# Designing a helical minibinder against a MarR family protein

The target, a MarR family protein from Gammaproteobacteria, presents a site crowded with charge. Glutamates, arginines and an aspartate surround a few leucines, a valine, a tyrosine and a proline. A binder has to find nonpolar surface to bury here without leaving those charges cut off from both water and a partner.

Target sequence: MSLDRSLMSLQRVLSQAWNRADGDDRYEVLSSNEFDYLLCVYLAEKGSDPDSAEHDDSSHLSALAAEMQVQKSSASVMVNKLEKRGLIERVTCRFDARAQHILLTERGRELFLRTRESVYSTLASSIAERLEPDEYRTLEQILDKVCADQ

Starting minibinder, 93 residues: NKSKEEEKKKEEKEYERFKKRAKKLIDKMKKLEKDGDEKEVEEVLKEAEEFFKEMKEEVEKGNVDPLAVLRLRNRVYTELIELLLEVERRKRQ

All structures here come from models, and every effect on binding is a prediction drawn from those modelled interfaces, with nothing measured.

The binder's third helix makes most of the starting interface. Near its beginning, L67 and L70 rest on the target's strand residues V91, H101 and L103. Further along, binder I81 and L85 lie against the target helix that runs through R109, L113 and E117, and binder E82, E88 and R89 form salt bridges with target R116, R114 and E117. The binder's first helix reaches the target loop at P50 and D51.

Each trial makes one or more swaps in the binder and is compared with the parent, meaning the best design up to that point.

## Trial 1: L70F

The L70F variant is expected to be a weaker binder. In the parent, this third-helix leucine sits against target L103, one of the site's few hydrocarbon side chains. With phenylalanine, the model cannot place the binder reliably, so there are no new contacts to interpret. A rigid ring may be too bulky for the space. L70 stays.

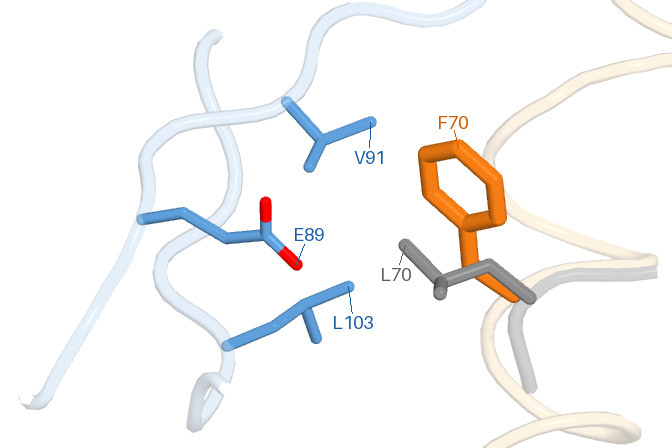
L70F beside target E89, V91 and L103, with the old side chain in gray, the new one in orange and target residues in blue. Only one of the repeated predictions is pictured each time, with dashes for its possible hydrogen bonds; the text goes by what most predictions agree on, which may be fewer bonds.

## Trial 2: R75Y and E88W

Together, R75Y and E88W are predicted to destabilize the complex. Binder R75 hydrogen-bonds to the backbone of target S48 and lies against P50, while E88, near the far end of the same helix, pairs with target R114. Both charged residues become aromatic, and the resulting binding mode is too uncertain to read. Either swap could be responsible, and neither is kept.

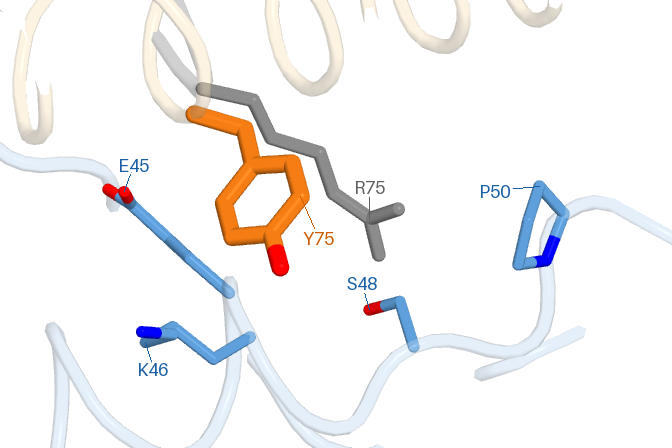
R75Y with target E45, K46, S48 and P50.

## Trial 3: Y77L

Predicted affinity is higher with Y77L. The tyrosine, midway along the third helix, touches only target E106, whereas leucine contacts both E106 and R109. These charged residues have hydrocarbon stems, and a compact aliphatic side chain can plausibly settle against them while leaving their tips in water.

Elsewhere, binder R71 gains a hydrogen bond to target S59, binder R73 stops resting against target E106, and binder L85 loses touch with target E117. The Y77L design becomes the parent.

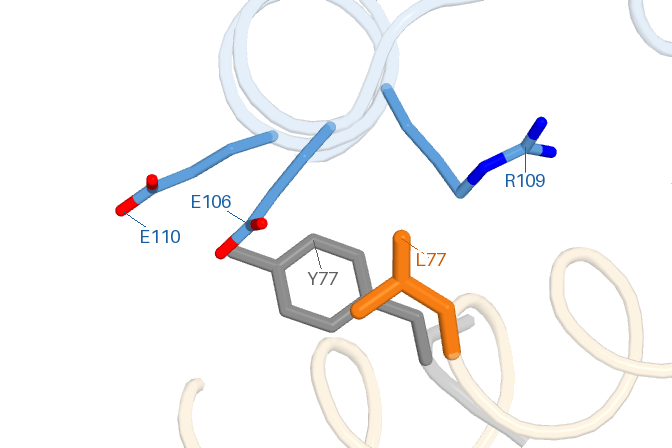
Y77L with target E106, R109 and E110.

## Trial 4: L67I

L67I weakens predicted binding. At the start of the third helix, isoleucine touches target V91 and H101 just as leucine does, but the salt bridge from binder R73 to target E106 disappears. Branching closer to the backbone may fit this spot less well, though the local contacts do not show why. The parent keeps L67.

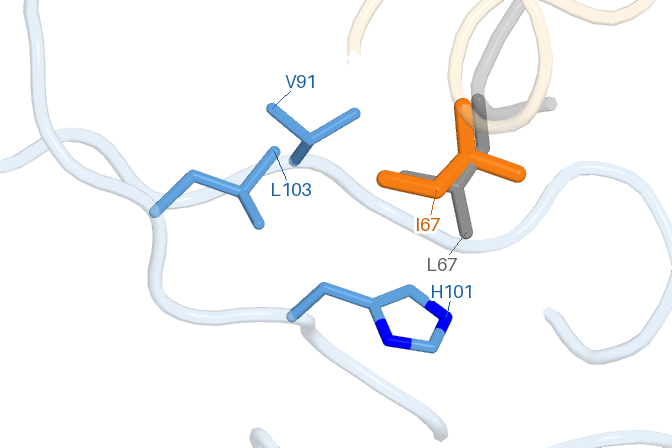
L67I with target V91, H101 and L103.

## Trial 5: E49Y

With E49Y, predicted affinity is lower. The position lies on the binder's second helix, and neither side chain makes lasting contact with the target. The bridge between binder R73 and target E106 is again absent, but nothing at the swapped position explains the result. The swap is dropped.

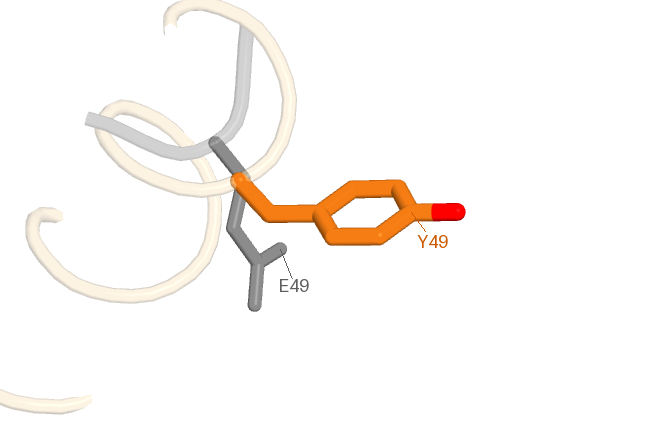
E49Y, with no target residue near enough to be drawn.

## Trial 6: E88K

E88K is predicted to destabilize the complex. Glutamate forms a salt bridge with target R114, while lysine finds no stable partner. Reversing the charge turns an attraction into a potential repulsion, which is the likely cost. Binder R73 also loses its bridge to target E106. E88 is retained.

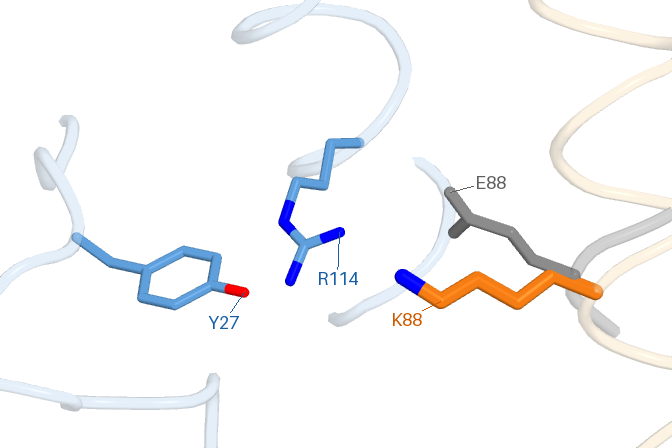
E88K with target Y27 and R114.

## Trial 7: D65L and L85I

The design carrying D65L and L85I is expected to be a stronger binder. In the loop before the third helix, D65 gives up a salt bridge with target R94, and the leucine makes no steady contact in this model. At position 85, isoleucine keeps the leucine's contacts with target L113 and R114 and also reaches E117.

Binder Y15 gains a hydrogen bond to target D51, and binder E82 comes against target L113. Binder K19 no longer rests on target D51, and the bridge from binder R73 to target E106 is lost here too, so that loss alone is a poor guide to the outcome. A better fit at position 85 is plausible, but the two swaps cannot be credited separately. Both go into the new parent.

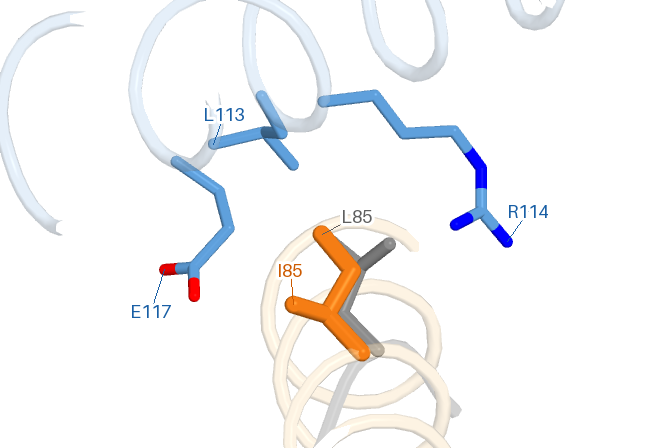
L85I with target L113, R114 and E117.

## Trial 8: I85V

Predicted binding is much weaker after I85V. Valine still touches target R114 and E117 but no longer reaches L113. It has isoleucine's branching with one carbon fewer, so the result suggests that this position needs enough length to cover the target's leucine. I85 remains.

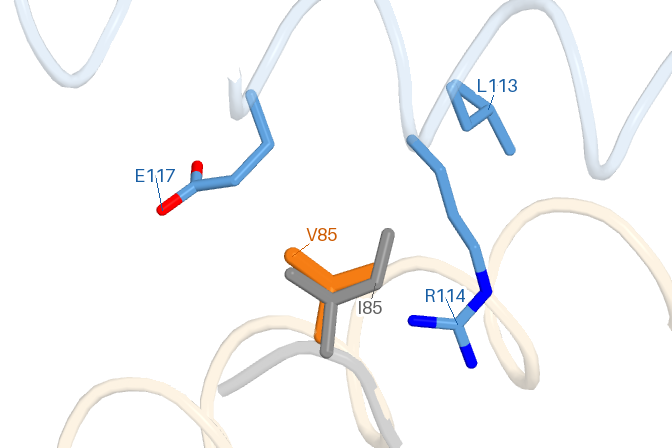
I85V with target L113, R114 and E117.

## Trial 9: R75K

R75K leaves predicted affinity essentially unchanged. Arginine's hydrogen bond to the backbone of target S48 goes, and lysine only grazes target E45, K46 and P50. That bond seems dispensable, at least when a long, positive side chain remains near the target's glutamate. With no clear gain, the parent keeps R75.

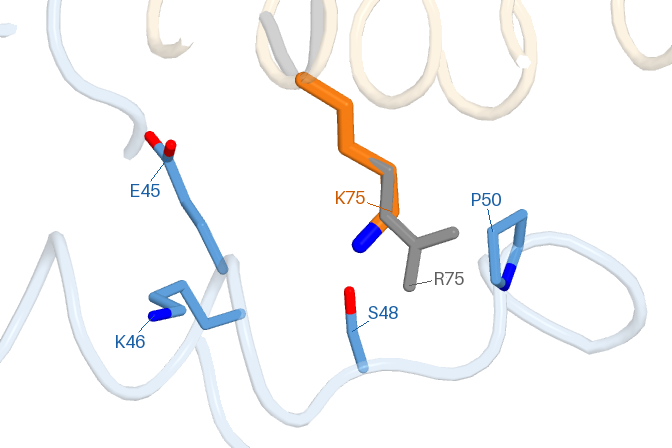
R75K with target E45, K46, S48 and P50.

## Trial 10: R71F and I85V

Combining R71F with I85V lowers predicted affinity. Early in the third helix, R71 touches target S48 and hydrogen-bonds to S59. Phenylalanine loses that bond but spreads across target S48, P50, A53, H101 and L103. V85 again falls short of target L113.

I85V alone carries a large predicted penalty against this same parent, so it could account for the loss. The milder result here hints that the ring compensates in part, although R71F is not tested by itself. Neither swap is carried forward.

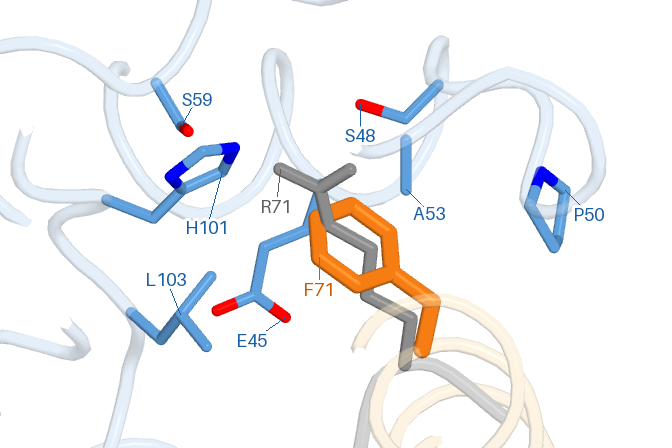
R71F with target E45, S48, P50, A53, S59, H101 and L103.

## Trial 11: L77Q and E88S

The variant with L77Q and E88S is expected to be a weaker binder. Glutamine keeps the contacts with target E106 and R109 and adds a hydrogen bond to R109. Serine, short and uncharged, loses the salt bridge to target R114. That loss may outweigh the new bond, or a polar residue may suit position 77 less well; the trial cannot distinguish these. The parent is unchanged.

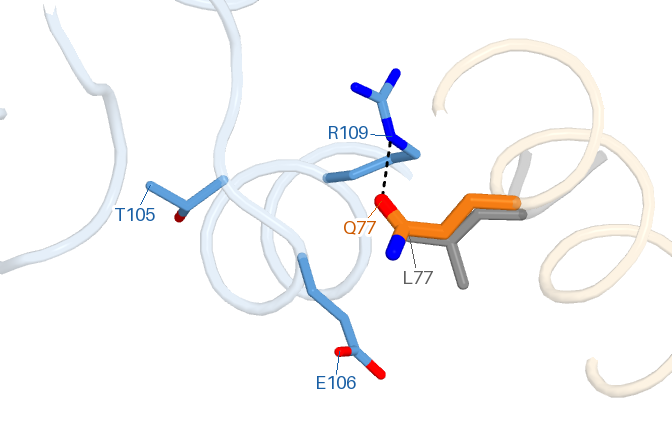
L77Q with target T105, E106 and R109.

## Trial 12: L72V and I81E

L72V and I81E together are predicted to destabilize the complex. On the third helix, L72 only brushes target P50, and valine loses even that. I81 lies against target R109, E110 and L113. Glutamate keeps R109 and L113 and forms a salt bridge with R109, but loses E110.

The binder also shifts on the target. Its Y15 trades hydrogen bonds to target P50 and D51 for one to E54, its A22 and I26 meet P50, and its E16 moves away from the like charge of D51. Placing a carboxylate against a leucine and near another glutamate may cost more than the bridge returns, though L72V could contribute. Both swaps are discarded.

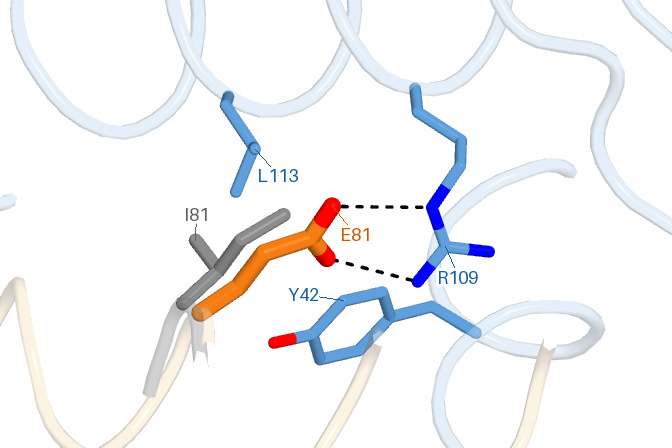
I81E with target Y42, R109 and L113, with the old binder laid onto the new pose.

## Trial 13: I81H

Predicted affinity is far lower with I81H. Histidine touches target R109 and L113 but not E110, and the binder again moves. Binder Y15 loses its hydrogen bonds to target P50 and D51, while binder K19, K23 and I26 settle against that loop. Both polar replacements for I81 come with a shifted pose, which suggests that its aliphatic shape helps seat the whole helix. I81 stays.

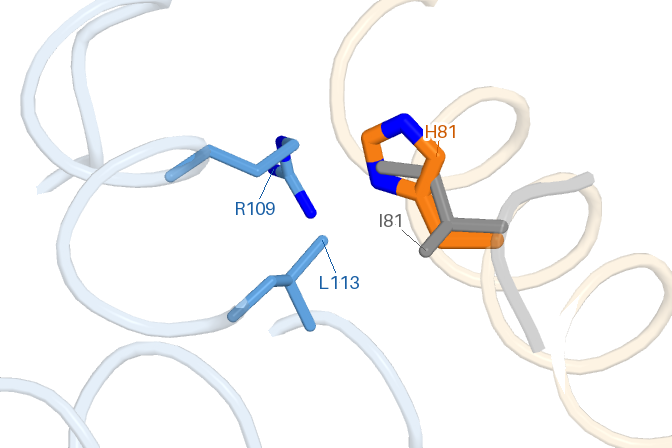
I81H with target R109 and L113, with the old binder laid onto the new pose.

## Trial 14: R71L

R71L is predicted to stabilize the complex. Arginine's contact with target S48 and hydrogen bond to S59 give way to leucine's contacts with target E45 and P50. Nearby, binder L72 settles against P50 and binder N74 gains a hydrogen bond to E45, although binder Y15 loses its bond to the P50 backbone.

The proline ring offers nonpolar surface that leucine can cover without burying a charge. This reading also fits the broad contact made by phenylalanine in trial 10. The R71L design becomes the parent.

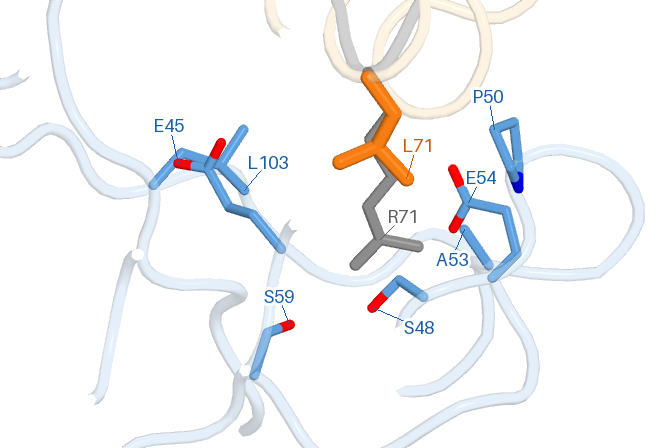
R71L with target E45, S48, P50, A53, E54, S59 and L103.

## Trial 15: N74Q

N74Q makes predicted binding much weaker. The third-helix asparagine hydrogen-bonds to target E45 and rests against R109. Glutamine carries the same amide one carbon further out, yet makes only glancing contact with target E45, E89, L103, L104 and R109. Binder L67 also loses contact with target E54 and L103. The longer side chain probably misplaces the amide and disturbs its neighbours' fit. N74 is kept.

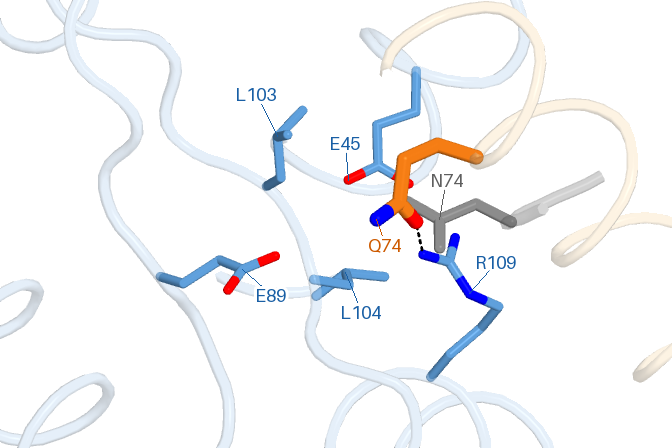
N74Q with target E45, E89, L103, L104 and R109.

## Trial 16: R89K

Predicted binding holds about level with R89K. Near the end of the third helix, lysine preserves the salt bridge to target E117 and also lies against that residue. Either positive side chain appears to serve, and the parent retains R89.

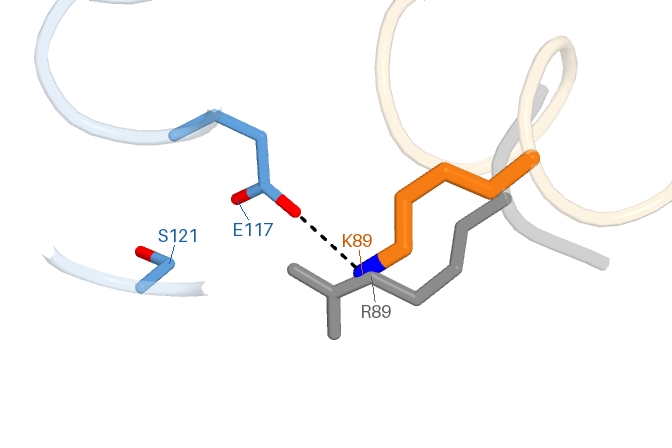
R89K with target E117 and S121.

## Trial 17: E88Y

The E88Y variant is expected to be a far weaker binder. Tyrosine removes the negative charge that pairs with target R114, and the model finds no dependable placement for the binder. The structural cause is therefore uncertain, but every replacement for E88, alone or with another swap, accompanies lower predicted affinity. The lost salt bridge is the simplest shared explanation, and E88 stays.

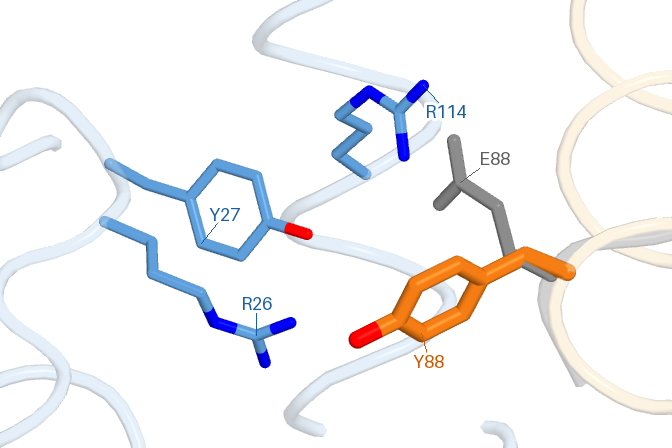
E88Y with target R26, Y27 and R114, with the variant laid onto the earlier design's pose.

## The final design

The best design overall is the one from trial 14, carrying D65L, R71L, Y77L and L85I. Its predicted binding is far stronger than that of the start, and its interface is modelled with confidence. In this model, binder L65 does touch target R94, and binder R73 pairs with target E89.

Final sequence: NKSKEEEKKKEEKEYERFKKRAKKLIDKMKKLEKDGDEKEVEEVLKEAEEFFKEMKEEVEKGNVLPLAVLLLRNRVLTELIELLIEVERRKRQ

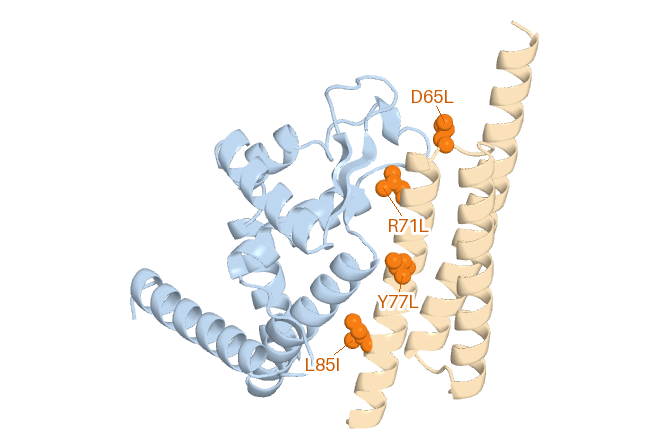
The final complex, with the target in pale blue, the binder in pale orange and the side chains that differ from the start as orange spheres.

## What this target wants from a binder

The predictions favor a helix lined with medium-sized aliphatic side chains that cover both the target's nonpolar patches and the stems of its charged residues. Leucines at binder positions 67 and 70 meet the strand surface around target L103, L71 covers target P50, and L77 lies along target E106 and R109. Isoleucines at 81 and 85 cover target L113.

Among polar residues, the predictions favor asparagine at binder position 74 facing target E45, and glutamate at 88 facing target R114. Arginine and lysine do about equally well at 75 and 89. Binder Y15 and K19 at target D51, T78 at target Y42 and R109, and E82 at target R116 also support the modelled interface, though no trial varies them.

The changes to avoid, on these predictions, are a shorter side chain at binder position 85, a longer amide at 74, a polar residue at 81, phenylalanine at 70, isoleucine at 67 and loss of the negative charge at 88. A new hydrogen bond or salt bridge does not ensure higher predicted affinity here, where fit can turn on a single carbon.